Mutating a minibinder against an HTH AsnC-type domain-containing protein

The target was an HTH AsnC-type domain-containing protein, possibly just one domain of it. Its site combined a helical surface with a neighboring beta strand and nearby loops.

Target sequence: MGQILDSTDRKILTQLLKDARQQNTQLAEAVGLSPPPCWKRVSRLEQAGIIRGYTAVLDMEKLGYPEIALIDITLENHAHYPLEGVCEKLAALPEVLEVHITTGDFDCFIKVAISDTGALERFLREKLYMIDGVRGTRTSLSLRRFKDVQSTLI

Starting minibinder, 74 residues: DRALLMFIKERAYAEEVAREIRARFGVDARVEPDRKPDGAVFYFVYVDASDPNFKESEVWAFLANFPPASRLRR

Co-folded model of the target and the binder:
Amino acid sequence: MGQILDSTDRKILTQLLKDARQQNTQLAEAVGLSPPPCWKRVSRLEQAGIIRGYTAVLDMEKLGYPEIALIDITLENHAHYPLEGVCEKLAALPEVLEVHITTGDFDCFIKVAISDTGALERFLREKLYMIDGVRGTRTSLSLRRFKDVQSTLI
Amino acid sequence: DRALLMFIKERAYAEEVAREIRARFGVDARVEPDRKPDGAVFYFVYVDASDPNFKESEVWAFLANFPPASRLRR
């Protein structure tokens, strides 16, 4: 499936990254197809799982979450608190945008959307601290974001 | 008014962080223990956020560069 994407498939994906709400006739015109073969290609990309779904891209600052906290986490002994289980609990938190198991001096890394420093304290004390297996944290504040979209690699 | 900077299980590490904040910034920083229901004790580092010496971005930058607990001698 991944090795059988042709240039037209890639043009379709590029167009959908710009506007997934465009009509099939508009998409077909943009990629040099008539509507029926365009629709068929989109359906195949969906069925293959290359297009996982469609969603809204939200401006978190306008929704009241202008700040990003980048938190490195150390975990307790993995034999008692399995790493994947702790990370699944982290991923379930609505404030958490990303969860990664990492190499180095920390066990995992999370990216968290917050409204202000008070929200960060509440997240640390009321959410993160309450997850069994978390041993400690180190927070870096994102001072300025230059890119925060999903991949544009096609 | 106070700001929570971090929590960690290692008491000595939390105390070193608070000590370094007081020394470098002249800001009151304190370590508070908290006991979980299972008996485990964690150490929370707070700073006086109303202190005019509390330069928030500088304190957070200091913490982001502070050595992790695994690298500090005991």
């Amino acid at each position: 499936m991944g090795q059988i994407l042709d240039s037209t498939d890639r043009k379709i994906l590029t167009q959908l990254l710009k506007d997934a709400r465009q009509q099939n006739t508009q998409l077909a015109e943009a990629v040099g197809l008539s509507p029926p073969p365009c629709w068929k290609r989109v359906s195949r990309l969906e069925q293959a799982g290359i297009i996982r779904g469609y969603t809204a891209v939200l401006d978190m600052e306008k929704l009241g979450y202008p700040e990003i906290a980048l938190i490195d986490i150390t975990l307790e002994n993995h034999a008692h608190y399995p790493l994947e289980g702790v990370c699944e609990k982290l991923a379930a938190l609505p404030e958490v945008l990303e969860v990664h198991i990492t190499t180095g001096d920390f066990d995992c890394f999370i990216k968290v959307a917050i409204s202000d420093t008070g929200a960060l304290e509440r997240f640390l004390r009321e959410k993160l601290y309450m997850i069994d297996g978390v041993r400690g944290t180190r927070t870096s504040l994102s001072l300025r974001r230059f890119k925060d979209v999903q991949s544009t690699l096609i | 008014d106070r700001a929570l900077l971090m929590f960690i299980k290692e008491r000595a590490y939390a105390e070193e962080v608070a000590r370094e904040i007081r020394a470098r910034f002249g800001v009151d920083a304190r370590v508070e223990p908290d006991r979980k229901p299972d008996g485990a004790v964690f150490y929370f580092v707070y700073v006086d956020a109303s202190d005019p010496n509390f330069k928030e971005s500088e304190v957070w930058a200091f913490l982001a560069n502070f050595p992790p607990a695994s690298r500090l001698r005991r």

The binder's first strand paired with the target backbone at R135 and T137. Its sheet lay against the target helix bearing L124, R125 and Y129, while its second helix reached target L120, T139 and L141. All structures and binding effects below were predicted by a model, and experiments might show something different. Each variant was made from, and compared with, the best design so far, called the incumbent. Mutated positions always belong to the binder, and their contact partners to the target.

1. The first variant changed W to F at position 60 and L to V at position 63. On the second helix, W60 rested against target L120, T139 and L141, while L63 only grazed R138. The pair was expected to help binding and became the incumbent. F60 and V63 kept the same partners, binder R2 gained a salt bridge to target E121, and binder F7 added contact with G136 and a backbone hydrogen bond to T137. Smaller side chains may have let the binder settle closer, though neither mutation was tested alone.

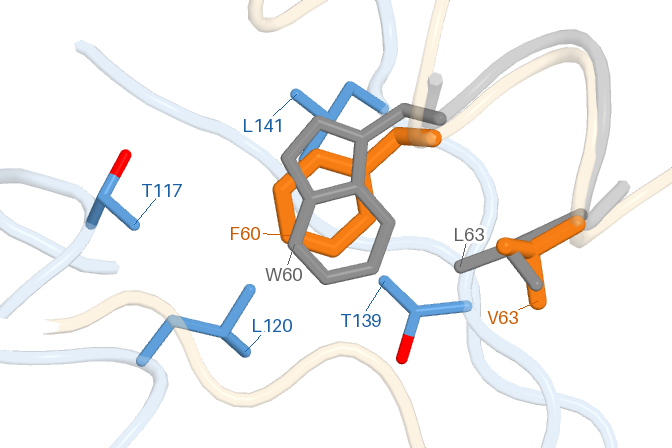
W to F at position 60 and L to V at position 63 near target L120, T139 and L141, with old side chains gray, new ones orange and target residues blue. Only one of the repeated predictions is pictured each time, with dashes for its possible hydrogen bonds; some don't hold up in repeat predictions, and the text doesn't count them.

2. Next came F to W at position 7, K to R at 36, F to R at 60 and P to D at 68. F7, on the first strand, sat among target L124, L128, Y129, V134 and T137. K36 touched Y129, F60 the L120/L141 patch, and P68 lay against D105. The set was computed to be strongly unfavorable. No reliable bound arrangement emerged, perhaps because one hydrophobic contact residue was enlarged while another became charged.

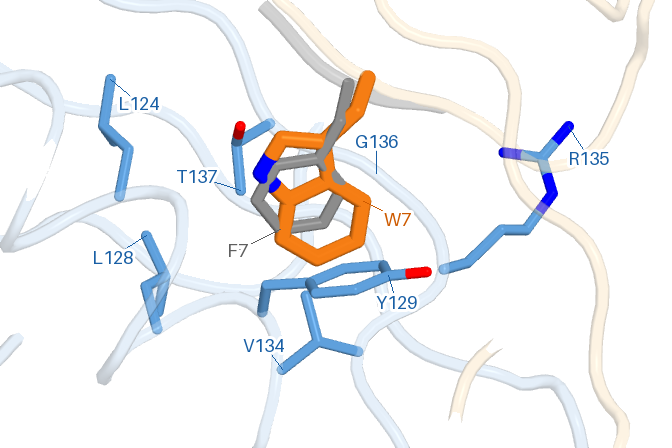
F to W at position 7, with target L124, L128, Y129 and V134.

3. This variant combined A to D at position 3, I to Q at 8, K to E at 9 and E to N at 56. A3 skimmed target T117, I8 lay on G136, K9 paired with E76 beside the like-charged R135, and E56 hydrogen-bonded to T117. Predicted binding was essentially unchanged, so the incumbent stayed. E9 formed a salt bridge with R135 instead, D3 made the T117 hydrogen bond that N56 lacked, and Q8 bonded to the T137 backbone. Gains and losses plausibly canceled.

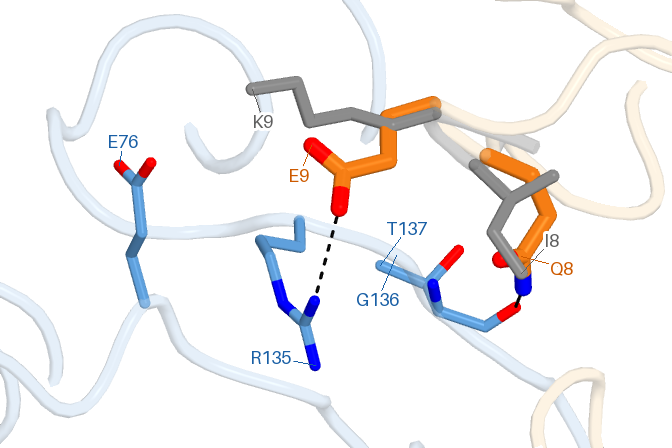
K to E at position 9 and I to Q at position 8, beside target E76, R135, G136 and T137.

4. The mutations here were K to R at position 36, E to D at 56, R to L at 71 and R to D at 73. K36 bonded to the target Y129 backbone, E56 to T117, and R71 paired with D105, while R73 had no steady partner. Together they were expected to hurt. R36 gained a salt bridge to D132 and a bond to the V134 backbone, but D56 lost T117, L71 lost D105, and binder D38 approached the like-charged target D132. Those costs may collectively have outweighed the gains.

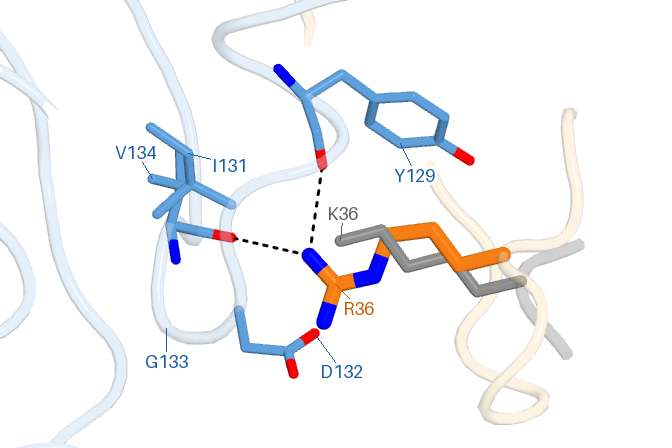
K to R at position 36, near target Y129, D132 and V134.

5. F to L at position 7 came with K to M at 36, F to Q at 60 and S to K at 70. The phenylalanines covered the target's hydrophobic patches, K36 bonded to Y129, and S70 brushed D105. The computed effect was very unfavorable, and the binder could not be placed with confidence. Losing both aromatic rings was a plausible cause.

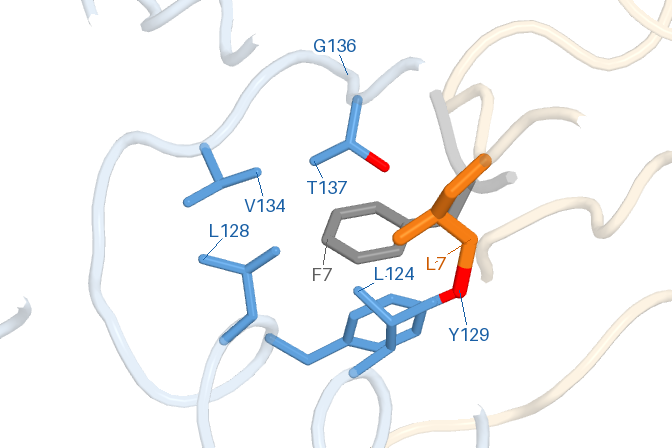
F to L at position 7, among target L124, L128, Y129 and V134.

6. Another variant changed R to E at position 35 and F to R at 66. R35 hardly reached target Y129, and the loop residue F66 bonded to R138 through its backbone. The result was computed to be about neutral, and neither mutation was kept. E35 had no steady contact, R66 retained the backbone bond, and binder P68 picked up target F106. Apparently neither original side chain contributed much.

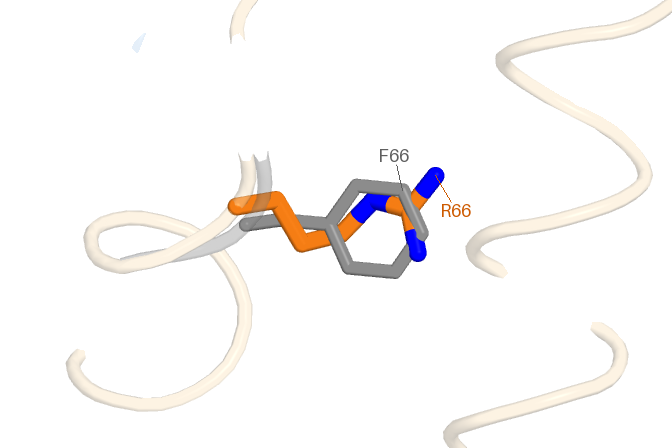
F to R at position 66, with no target residue near enough to draw.

7. On the first strand, F to N at position 7 was paired with I to H at 8. F7 occupied the patch around target L124 and V134, and I8 leaned on G136. This was expected to hurt badly, and no dependable complex was obtained. A small, polar asparagine probably made a poor substitute for a ring among leucines and valine.

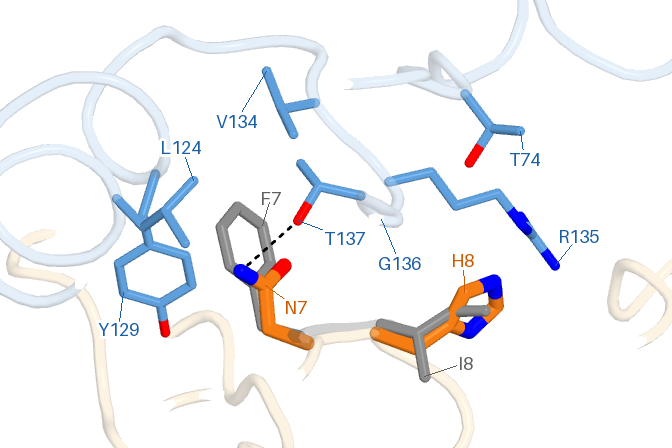
F to N at position 7 and I to H at position 8, with target L124, Y129, V134 and G136.

8. K to W at position 36 accompanied F to W at 44. Both original residues lay against target Y129, and F44, on the third strand, also touched R125. The pair was computed to be highly unfavorable. The binding geometry was uncertain, so crowding of the bulky indoles around Y129 remained only a guess.

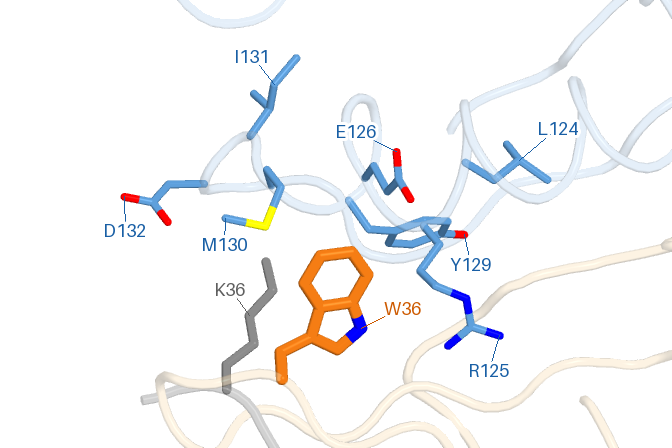
K to W at position 36, near target R125, Y129 and D132.

9. This variant made L to P at position 5 and F to I at 42. L5 made marginal contact with target T139, while F42 covered Y129 and R135. The mutations were expected to hurt severely and yielded no trustworthy pose. Proline lacks a backbone NH and fits poorly within a sheet, so it may have disrupted the first strand, although losing the F42 ring could also have mattered.

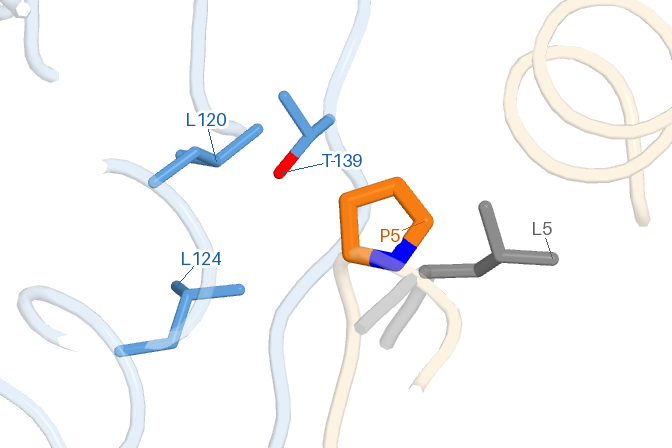
L to P at position 5, with target L120, L124 and T139.

10. F to L at position 42, F to W at 44, F to R at 60 and R to E at 73 went in together. F42 and F44 shared target Y129, F60 spanned L120, T139 and L141, and R73 had no lasting contact. The combination was computed to be unfavorable. L42 and W44 kept their partners, but R60 reached only L141. Binder F7 also lost target L124, and binder D34 lost its salt bridge to R125. A charged side chain on a largely hydrophobic patch was the likeliest problem.

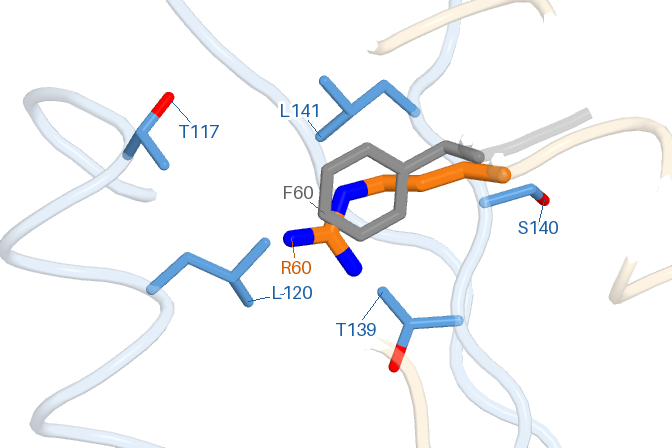
F to R at position 60, facing target L120, T139 and L141.

11. Y to E at position 46 was combined with F to I at 60. Y46 touched target E121 and hydrogen-bonded to R125, while F60 bridged L120 and L141. These were expected to hurt. E46 made a salt bridge with R125, but I60 kept only L141, binder R2 lost its salt bridge to E121, and binder F7 left L124. Isoleucine may have been too short, suggesting that hydrophobicity alone was insufficient here.

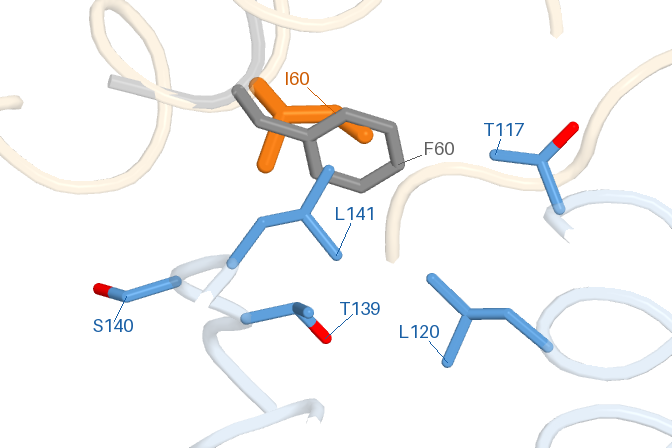
F to I at position 60, facing target L120, T139 and L141.

12. The next pair was A to V at position 3 and F to P at 7. A3 sat at the edge of target T117, and F7 contacted both the target helix and strand. The computed result was strongly unfavorable. V3 still only grazed T117, whereas P7 held L124 and T137 but lost L128, Y129, V134, G136 and some backbone hydrogen bonding. That pointed to proline as the probable cause.

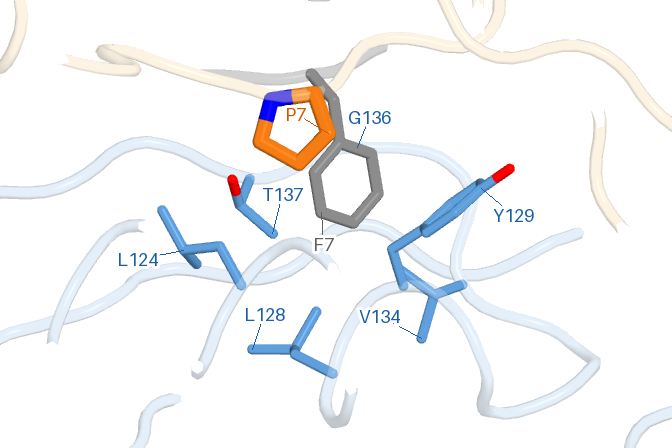
F to P at position 7, with target L124, L128, Y129 and T137.

13. F to P at position 7 also appeared with I to W at 8, A to G at 64 and F to Y at 66. F7 and I8 lay along the target strand at G136, A64 touched S140, and the backbones of A64 and F66 bonded to R138. The set was expected to hurt greatly, with no convincing placement of the binder. Proline was again the leading suspect.

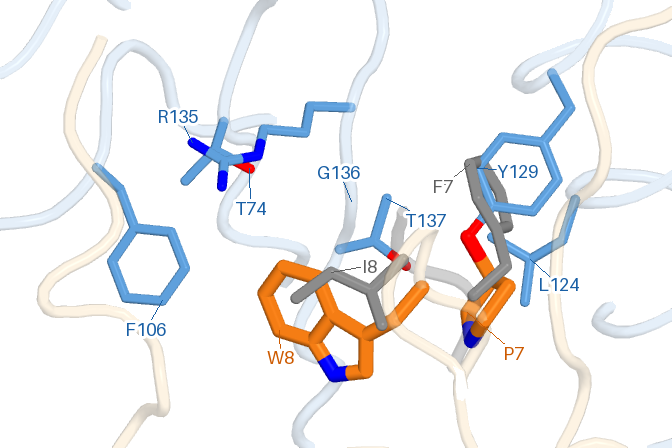
F to P at position 7 and I to W at position 8, near target L124, Y129, G136 and T137.

14. L to K at position 4 was joined by A to L at 64. L4 nestled against target E121 and L124, and A64 against S140. This was computed to be very unfavorable, leaving no reliable structure to inspect. Lysine may have buried a charge against L124, or leucine may have been too large beside the target strand.

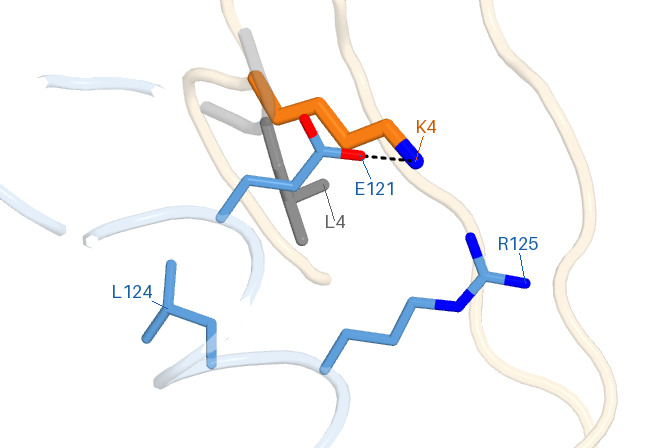
L to K at position 4, beside target E121, L124 and R125.

15. This variant carried A to V at position 3, E to K at 56, A to G at 64 and F to Y at 66. A3 brushed target T117, E56 bonded to T117 and touched L141, A64 met S140, and F66 held R138 through its backbone. The set was expected to help and became the incumbent. V3 made fuller contact with T117, and K56 traded the T117 bond for a salt bridge to target E67. G64 gave up S140, but it and Y66 kept their backbone bonds to R138. The new charge pair and closer packing were plausible contributors, though neither was isolated.

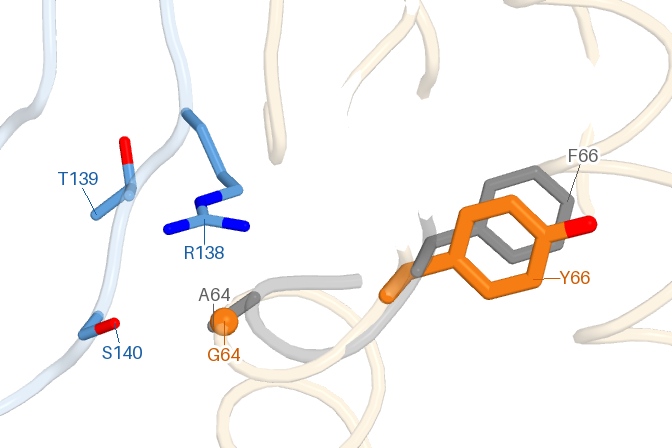
A to G at position 64 and F to Y at position 66, along target R138, T139 and S140.

16. I to H at position 8 came with D to E at 28, E to D at 58 and R to Q at 71. I8 lay on target G136, R71 formed a salt bridge with D105, and D28 and E58 had no steady partners. The variant was computed to be favorable and replaced the incumbent. H8 stayed on G136, Q71 scarcely reached D105, and binder E10 replaced K9 in packing against target R135. These contacts did not explain the gain, but tolerance of H8 suggested that N7 had been the trouble in variant 7.

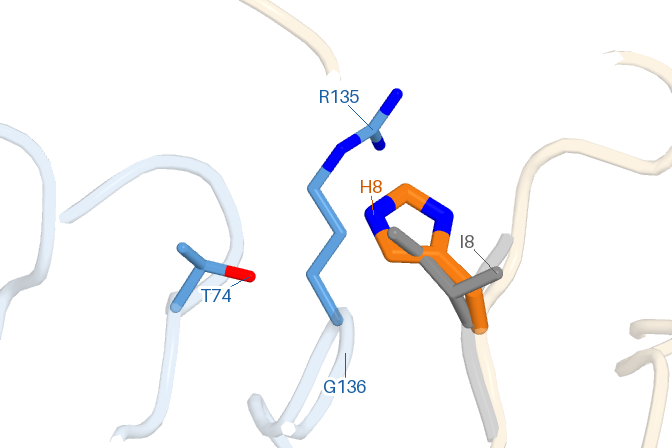
I to H at position 8, with target T74, R135 and G136.

The best design combined the mutations of variants 1, 15 and 16, and its predicted binding was far more favorable than that of the start.

Final sequence: DRVLLMFHKERAYAEEVAREIRARFGVEARVEPDRKPDGAVFYFVYVDASDPNFKKSDVFAFVGNYPPASQLRR

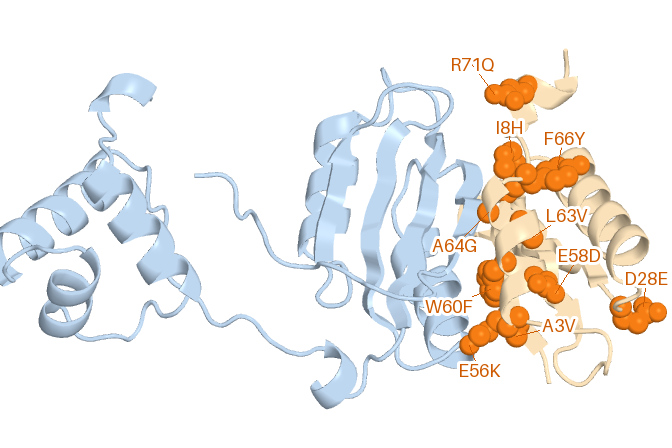
The final complex, with the target pale blue, the binder pale orange and side chains that differ from the start as orange spheres.

Overall, the predictions favored a binder strand paired with target R135 and T137, carrying phenylalanine at position 7 against target L124, L128, Y129 and V134, with leucine at 4 nearby. They also favored an aromatic at 60 spanning target L120, T139 and L141. Binder K36, F42 and F44 remained around target Y129, and position 64 stayed small. Binder R2, K9, E10, D34 and K56 supplied opposite charges for target E121, E76, R135, R125 and E67, respectively, although some of these polar contacts seemed exchangeable.

The predictions argued against replacing F7, putting proline in the pairing strand, or using a polar or short side chain at 60. More tentatively, they disfavored a charge at 4 and bulky residues such as tryptophan at 36 or leucine at 64. Because every variant carried several mutations, each of these preferences was an inference, best supported at positions 7 and 60.